# Minibinder mutations against flagellar assembly factor FliW

The target is flagellar assembly factor FliW from an unclassified Ruminococcus.

Target sequence: MIIKTRDFGEIEIDEKEIVTFKCPVLGFDEFTKYVVLIDESIGENFGWLQSTEESELCFTLANPKLIGDDYKPIINKDFLNAVGGSYDEMWLVAVINEDVSNSKVNLKSPIIINTKEKLGAQAISESPLPVRYQLFSGKESE

Starting binder: GSEERRRELEEAAAEEGMSFEDYQEEILDPRGLLQRFVNIIKKGKRRLRILKIPVSDYEPPEDEEYSPEAIRSAKEFKEFVERAQ

Computed backbone of the complex, before any changes:
Amino acid sequence: MIIKTRDFGEIEIDEKEIVTFKCPVLGFDEFTKYVVLIDESIGENFGWLQSTEESELCFTLANPKLIGDDYKPIINKDFLNAVGGSYDEMWLVAVINEDVSNSKVNLKSPIIINTKEKLGAQAISESPLPVRYQLFSGKESE
Amino acid sequence: GSEERRRELEEAAAEEGMSFEDYQEEILDPRGLLQRFVNIIKKGKRRLRILKIPVSDYEPPEDEEYSPEAIRSAKEFKEFVERAQ
């Protein structure tokens, strides 16, 4: 199928690659169908959660490994059940800023995906974690 | 449920001085800044994937002009991407 995307124009996808969110992105509950887009030129640490239902609905994603090994959100069984019992992908919603050092990431509500079942959920960690955590440790000029 | 998830996120955002509505608006990123930064730092065709499955090449708009501020910000972002690899 052909979908319209906010940032890449029209792209052709296989419907089997669409992730259905049983626990939608908070505040956008009416939209449940997404793809995770990766641009290979910047590696796999950033991406886009693109709605297949509304082209302007697109979120920036950051890989949790950017936070470090100490980031261990507690994901309760309700969210695990929503994605078929387990997940193999986790992403954090990020806000990239024009001043890159001000970019933020949501550690409190990670996105989990079971890529075999094509089920997703935005979870809420049971740990006290920030919603606007500084993504980059500071500016580096060169 | 959904109502409990929303309440917990609203409380966490409020501790950081942000309403849930303001948070919703900021995560939409209507200017597409990540894409703009990638277009600045990588000229020519780029390969797109859905997770691990290739879908298409992306060719950015030809001859798009960018402000000096955008170019500086994209270079800072490029340095971060390179260190994270």

All structures and outcomes here are computed, and none has been checked by experiment.

## Trial 1: E26F

Binder Glu26, in helix 2, lies against target Val95 and forms a salt bridge with Arg132. With Phe there, the design ranks lower and has no reliable pose. An aromatic ring cannot replace the charge pairing, which probably explains the loss. The starting design remains the template.

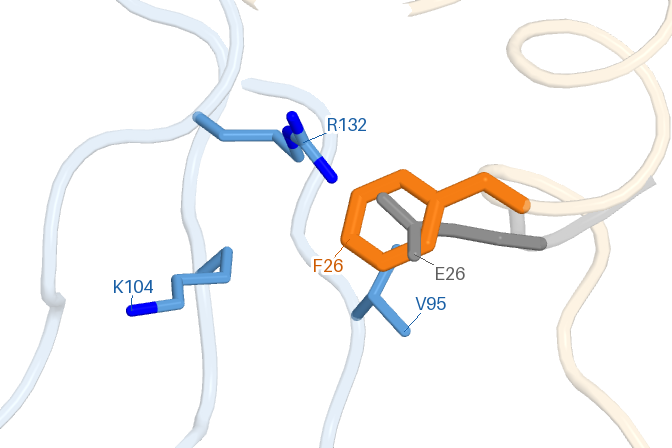
E26F near target Val95, Lys104 and Arg132, with the old side chain gray, the new one orange and target residues blue. The close-ups each come from a single predicted structure, whose polar contacts are dashed; the text goes by what most predictions agree on, which may be fewer bonds.

## Trial 2: L33M+Q35N

In binder helix 3, Leu33 touches target Ile96, Asn97 and Glu98, while Gln35 meets Asp7 and Phe8 and hydrogen-bonds to the Asp7 backbone. Computed binding goes up, and the pair becomes the template. Met33 keeps target Ile96 and Glu98, and Asn35 keeps its neighbors without the hydrogen bond. Binder Leu34 newly reaches target Ile42, hinting that the helix settles differently, but neither mutation can be credited alone.

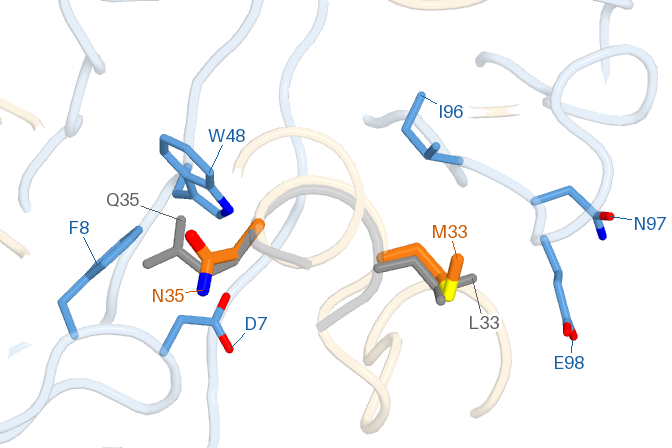
L33M and Q35N with target Asp7, Phe8, Trp48 and Ile96 to Glu98.

## Trial 3: Q24E+R83F

Binder Gln24, in helix 2, rests on target Phe28 and hydrogen-bonds to the Gly27 backbone. Arg83, in helix 4, has no lasting target contact. The pair is predicted to bind far worse and is dropped. No trustworthy pose emerges. Glu lacks the amide that can donate to a backbone carbonyl, making position 24 the likelier cause.

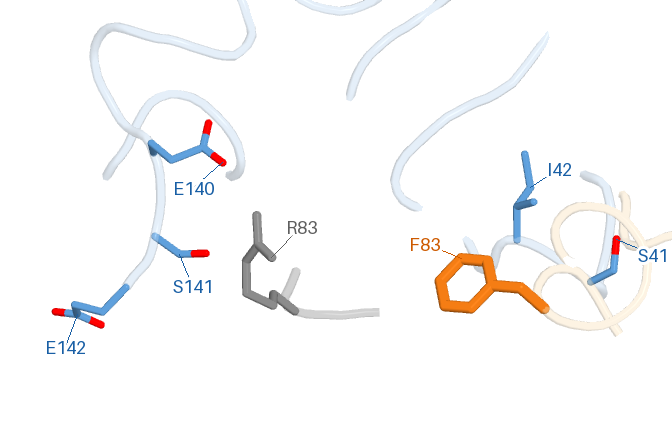
R83F, laid onto the earlier pose, near target Ser41, Ile42 and Glu140 to Glu142.

## Trial 4: Q24I+L28I

Binder Gln24 is changed again, along with Leu28, which contacts target Phe28, Leu57 and Phe59 and makes a backbone hydrogen bond to Arg6. Computed binding drops sharply, so the template stands. The pose is again uncertain. Both Gln24 replacements remove its hydrogen-bond donor, although β-branched Ile could also disturb helix 2 at either position.

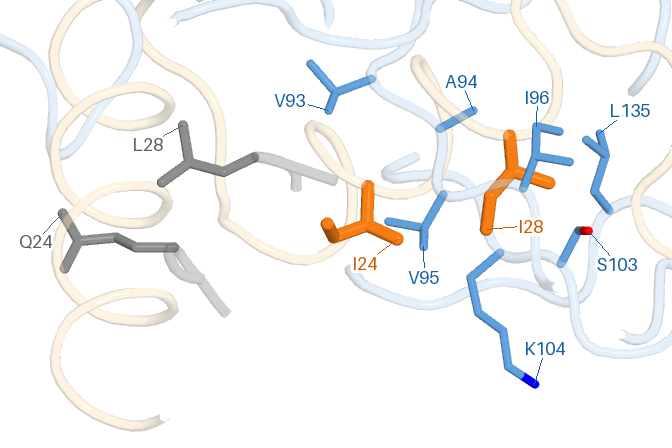
Q24I and L28I, laid onto the earlier pose, near target Val93 to Ile96, Ser103 and Lys104.

## Trial 5: A13L

Binder Ala13, in helix 1, only grazes target Val131. The Leu variant outperforms the template in silico and replaces it. Leu13 lies against target Val131 and Arg132, so the longer nonpolar side chain probably fills space that Ala left open.

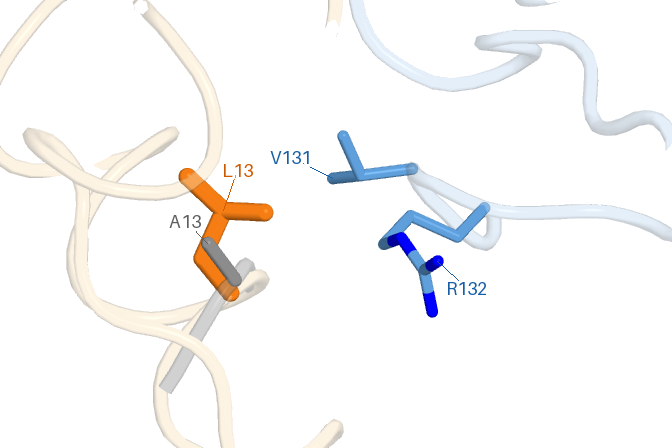
A13L beside target Val131 and Arg132.

## Trial 6: L28V+S73K

In this template, binder Leu28 touches target Phe28 and bonds to Arg6. Ser73, in helix 4, sits on target Val100 and hydrogen-bonds to the Glu98 and Val100 backbone. The pair ranks lower and is set aside. Val28 keeps the same contacts, whereas Lys73 only leans on target Glu98. The lost hydrogen bonds may matter, as may the shorter Val.

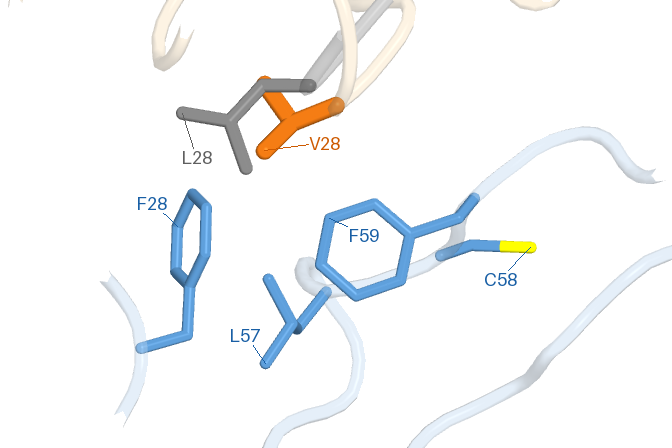
L28V with target Phe28, Leu57, Cys58 and Phe59.

## Trial 7: I50D+R72Y

Binder Ile50, in strand 1, nestles against target Ile13, Glu17 and Val35, while Arg72, in helix 4, has no steady partner. These mutations are predicted to weaken binding and are not kept. Neither new residue holds a target contact. Asp likely suits this mostly nonpolar patch poorly, especially beside an acidic residue.

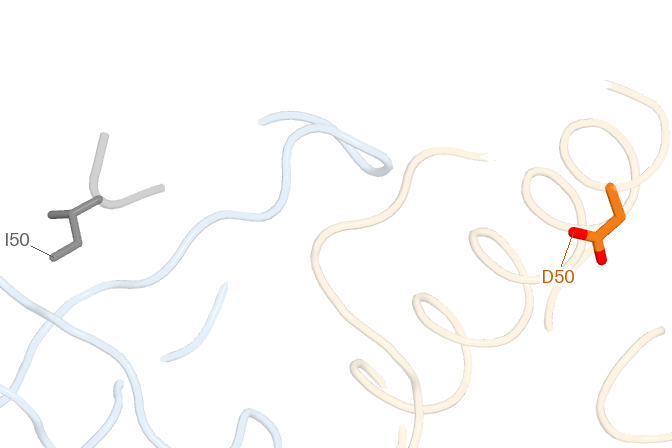
I50D, with the old binder laid onto the new pose and no target residue close enough to draw.

## Trial 8: K42L+Y58E

Binder Lys42, in a loop, touches target Ser41, and Tyr58, in strand 2, lies against Phe8. The variant underperforms in silico, leaving the template unchanged. Leu42 still meets target Ser41, but Glu58 loses Phe8. Giving up that aromatic packing is the more likely cost.

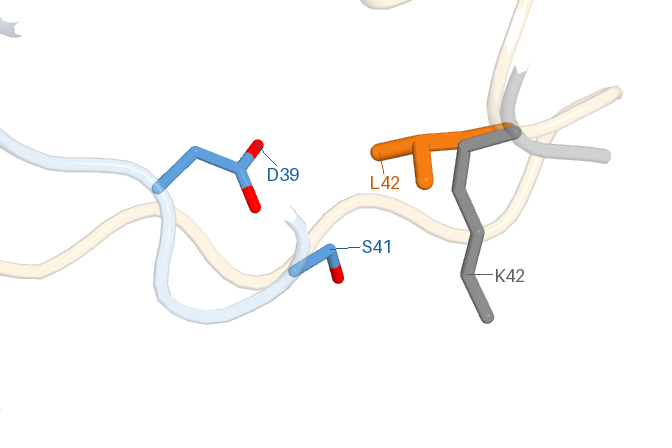
K42L near target Asp39 and Ser41.

## Trial 9: L51S

Binder Leu51, in the loop after strand 1, contacts target Thr115. Computed binding is about the same with Ser, and the mutation is not adopted. Ser51 just brushes target Val36, while binder Ile50 picks up Leu37. A large nonpolar side chain seems unnecessary at 51.

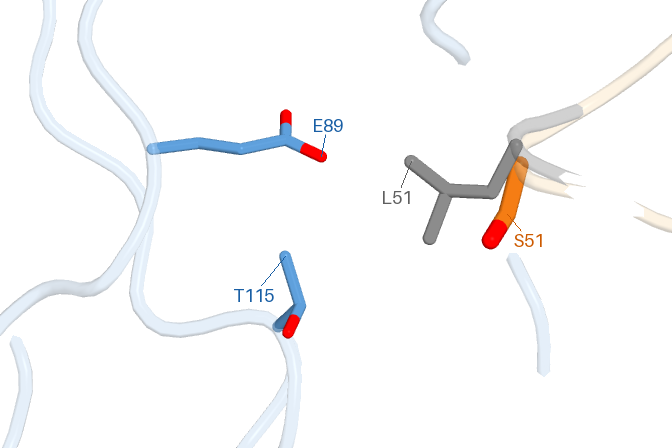
L51S with target Glu89 and Thr115.

## Trial 10: L48Y+S73E

Binder Leu48, in strand 1, touches target Phe8 and Asp39, and Ser73 bonds to the Glu98 and Val100 backbone. This pair is predicted to bind worse and is discarded. Tyr48 reaches target Phe8, Leu37 and Trp48, but binder Arg46 and Arg47 lose some packing. Glu73 keeps a bond to target Val100 yet sits near the like-charged Asp99. Repulsion or a crowded strand could be responsible.

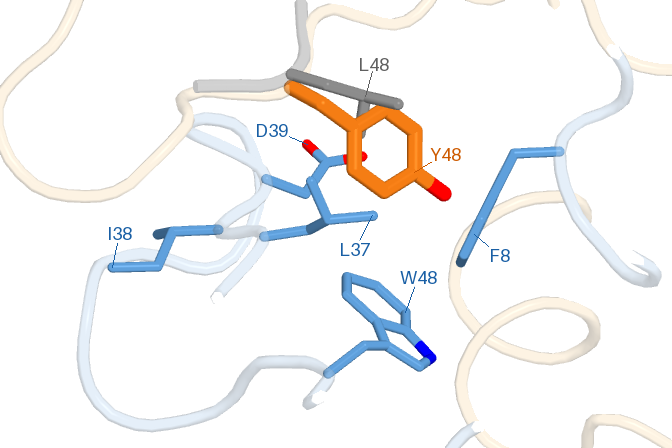
L48Y among target Phe8, Leu37, Ile38, Asp39 and Trp48.

## Trial 11: S73W

Binder Ser73, with its hydrogen bonds to target Glu98 and Val100, now changes alone. The ranking barely moves, so the template keeps Ser. Trp73 covers target Asp99, Val100 and Ser101, perhaps making up for the lost bonds. Those bonds are evidently replaceable, so their loss cannot by itself explain trial 6.

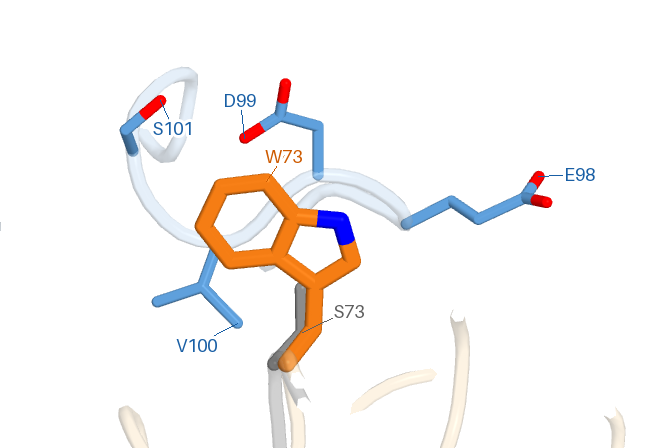
S73W along target Glu98 to Ser101.

## Trial 12: D29K+E69L

Binder Asp29, in the loop after helix 2, makes a backbone hydrogen bond to target Arg6. Glu69, in helix 4, has no stable contact. Computed binding goes down steeply, and the pair is rejected. Leu69 meets target Glu98 and Asp99, but Lys29 lets go of the target. The bond from binder Leu28 to target Arg6 also vanishes, as does the salt bridge from binder Arg31 to target Glu98. A positive charge near Arg6 plausibly unsettles the loop.

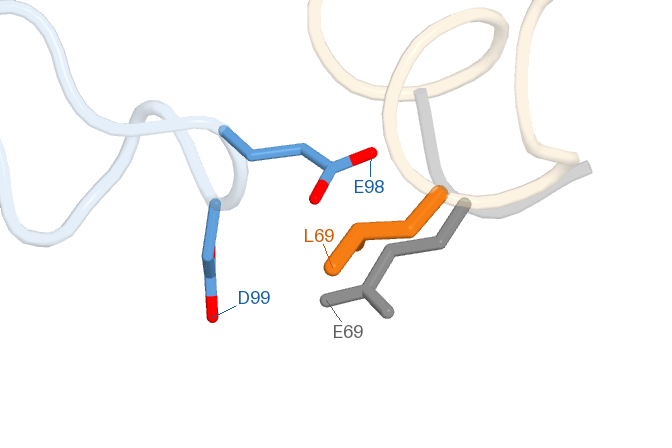
E69L beside target Glu98 and Asp99.

## Trial 13: P30N+F37Y

Binder Pro30, in the same loop, scarcely touches target Arg6, while Phe37, in helix 3, sits against Ile96, Glu98 and Val100. Predicted binding is essentially unchanged, and the template stays. Asn30 reaches target Val95, and Tyr37 adds hydrogen bonds to the Asn97, Glu98 and Val100 backbone. These gains may be offset by binder Ile27 losing target Phe28 and Val93.

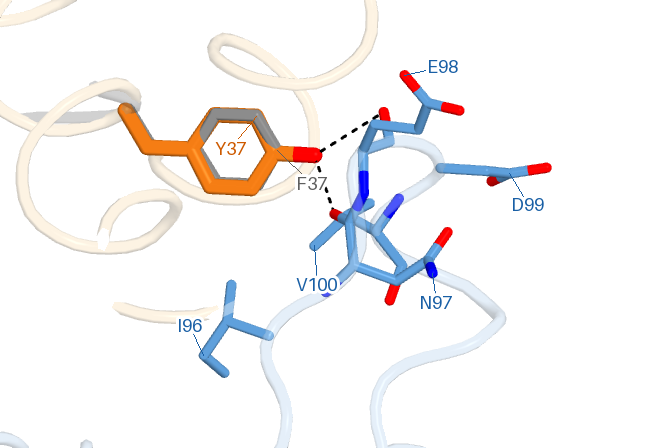
F37Y with target Ile96 to Val100.

## Trial 14: V38M+V55K

Binder Val38, in helix 3, contacts target Ile42, and Val55, in strand 2, skims Ile11, Glu12 and Leu37. The design ranks lower and is not carried forward. Met38 adds target Ser41, while Lys55 remains peripheral. Binder Ser56 and Val81 lose target Ile11 and Phe46 respectively, but the contacts do not single out a cause.

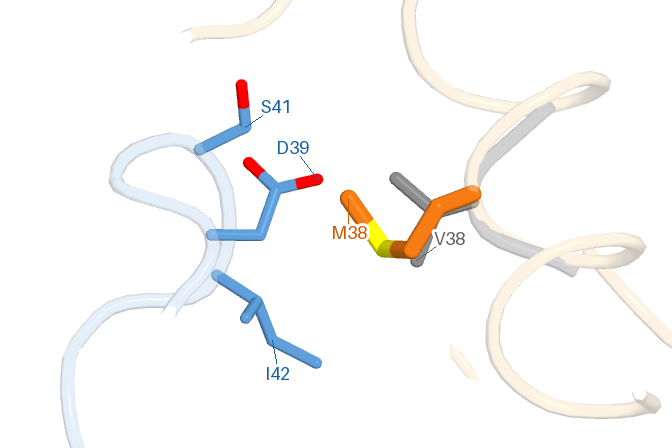
V38M near target Asp39, Ser41 and Ile42.

## Trial 15: L51S+E69L

Two earlier mutations are combined, replacing binder Leu51, which touches target Thr115, and Glu69, which has no steady partner. Together they are predicted to strengthen binding and become the template. Ser51 makes only glancing contacts. Leu69 lies on target Glu98 and Asp99, and binder Ser67 and Ala70 also engage Glu98.

Since L51S alone was neutral, E69L probably drives the gain by removing a negative charge beside an acidic loop, though the two may cooperate. This also points to D29K as the problem in trial 12.

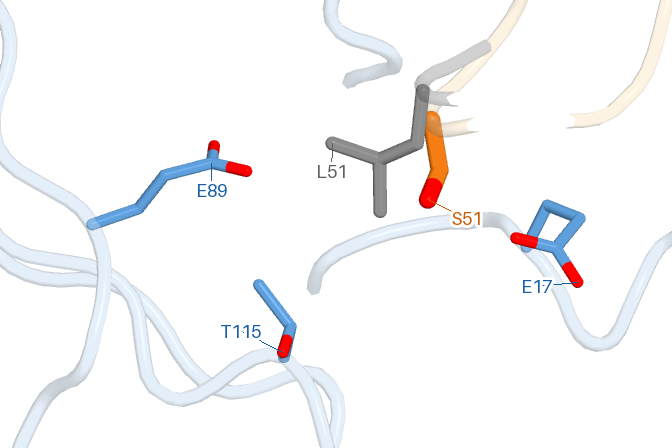
L51S with target Glu17, Glu89 and Thr115.

## Trial 16: G32S

Binder Gly32, just before helix 3, makes slight contact with target Arg6 and Asp7. The Ser variant ranks about level and is not adopted. Ser32 hydrogen-bonds to both residues, but exposed hydrogen bonds may gain little over those with water.

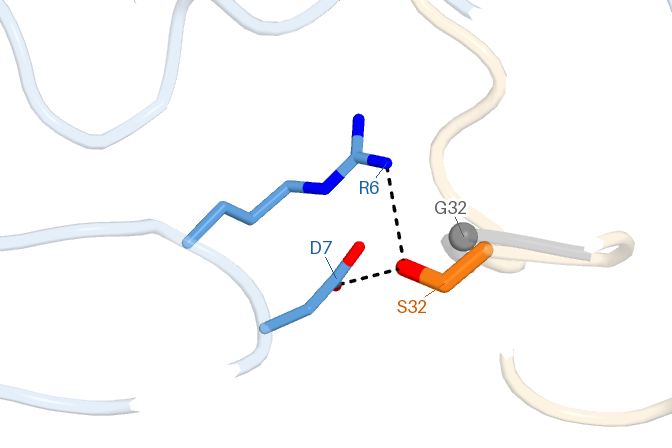
G32S beside target Arg6 and Asp7.

## The final design

The best design comes from trial 15 and carries A13L+L33M+Q35N+L51S+E69L. It ranks far higher than the start, with a confidently predicted interface.

Final binder: GSEERRRELEEALAEEGMSFEDYQEEILDPRGMLNRFVNIIKKGKRRLRISKIPVSDYEPPEDEEYSPLAIRSAKEFKEFVERAQ

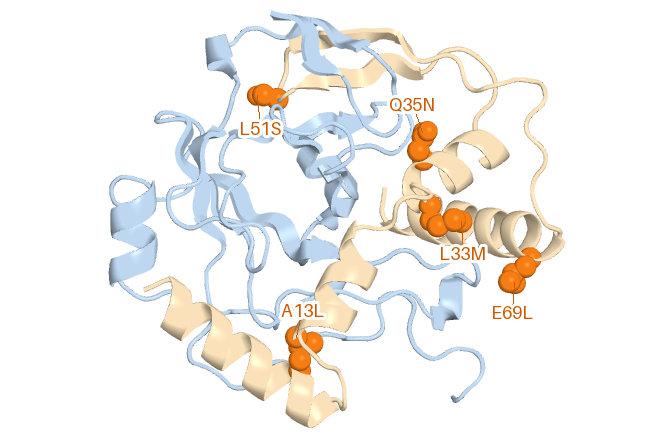
The final complex, with the target pale blue, the binder pale orange and the changed side chains as orange spheres.

## What FliW wants from a binder

The predictions favor nonpolar side chains on the target's hydrophobic patches: binder Leu13 at Val131, Ile27 and Leu28 at Phe28, Ile50 at Ile13 and Val35, and Tyr58 at Phe8. The model also places binder Phe77 and Phe80 on target Phe46 and Phe136, and pairs binder Arg47 and Arg49 with the backbone of target Glu40 and Ile38, though none of these was mutated.

Among the binder's polar residues, they favor keeping Glu26 for target Arg132, the Gln24 amide for the Gly27 backbone, and Asp29 near Arg6. Binder Met33 and Asn35 are favored as a pair, and position 51 can be small.

The features to avoid, mostly inferred from paired mutations, are acidic side chains at binder 69 or 73 facing target Glu98 and Asp99, a positive charge at 29, and charged replacements at 50 or 58. Extra hydrogen bonds from binder 32 or 37 bring no clear predicted benefit.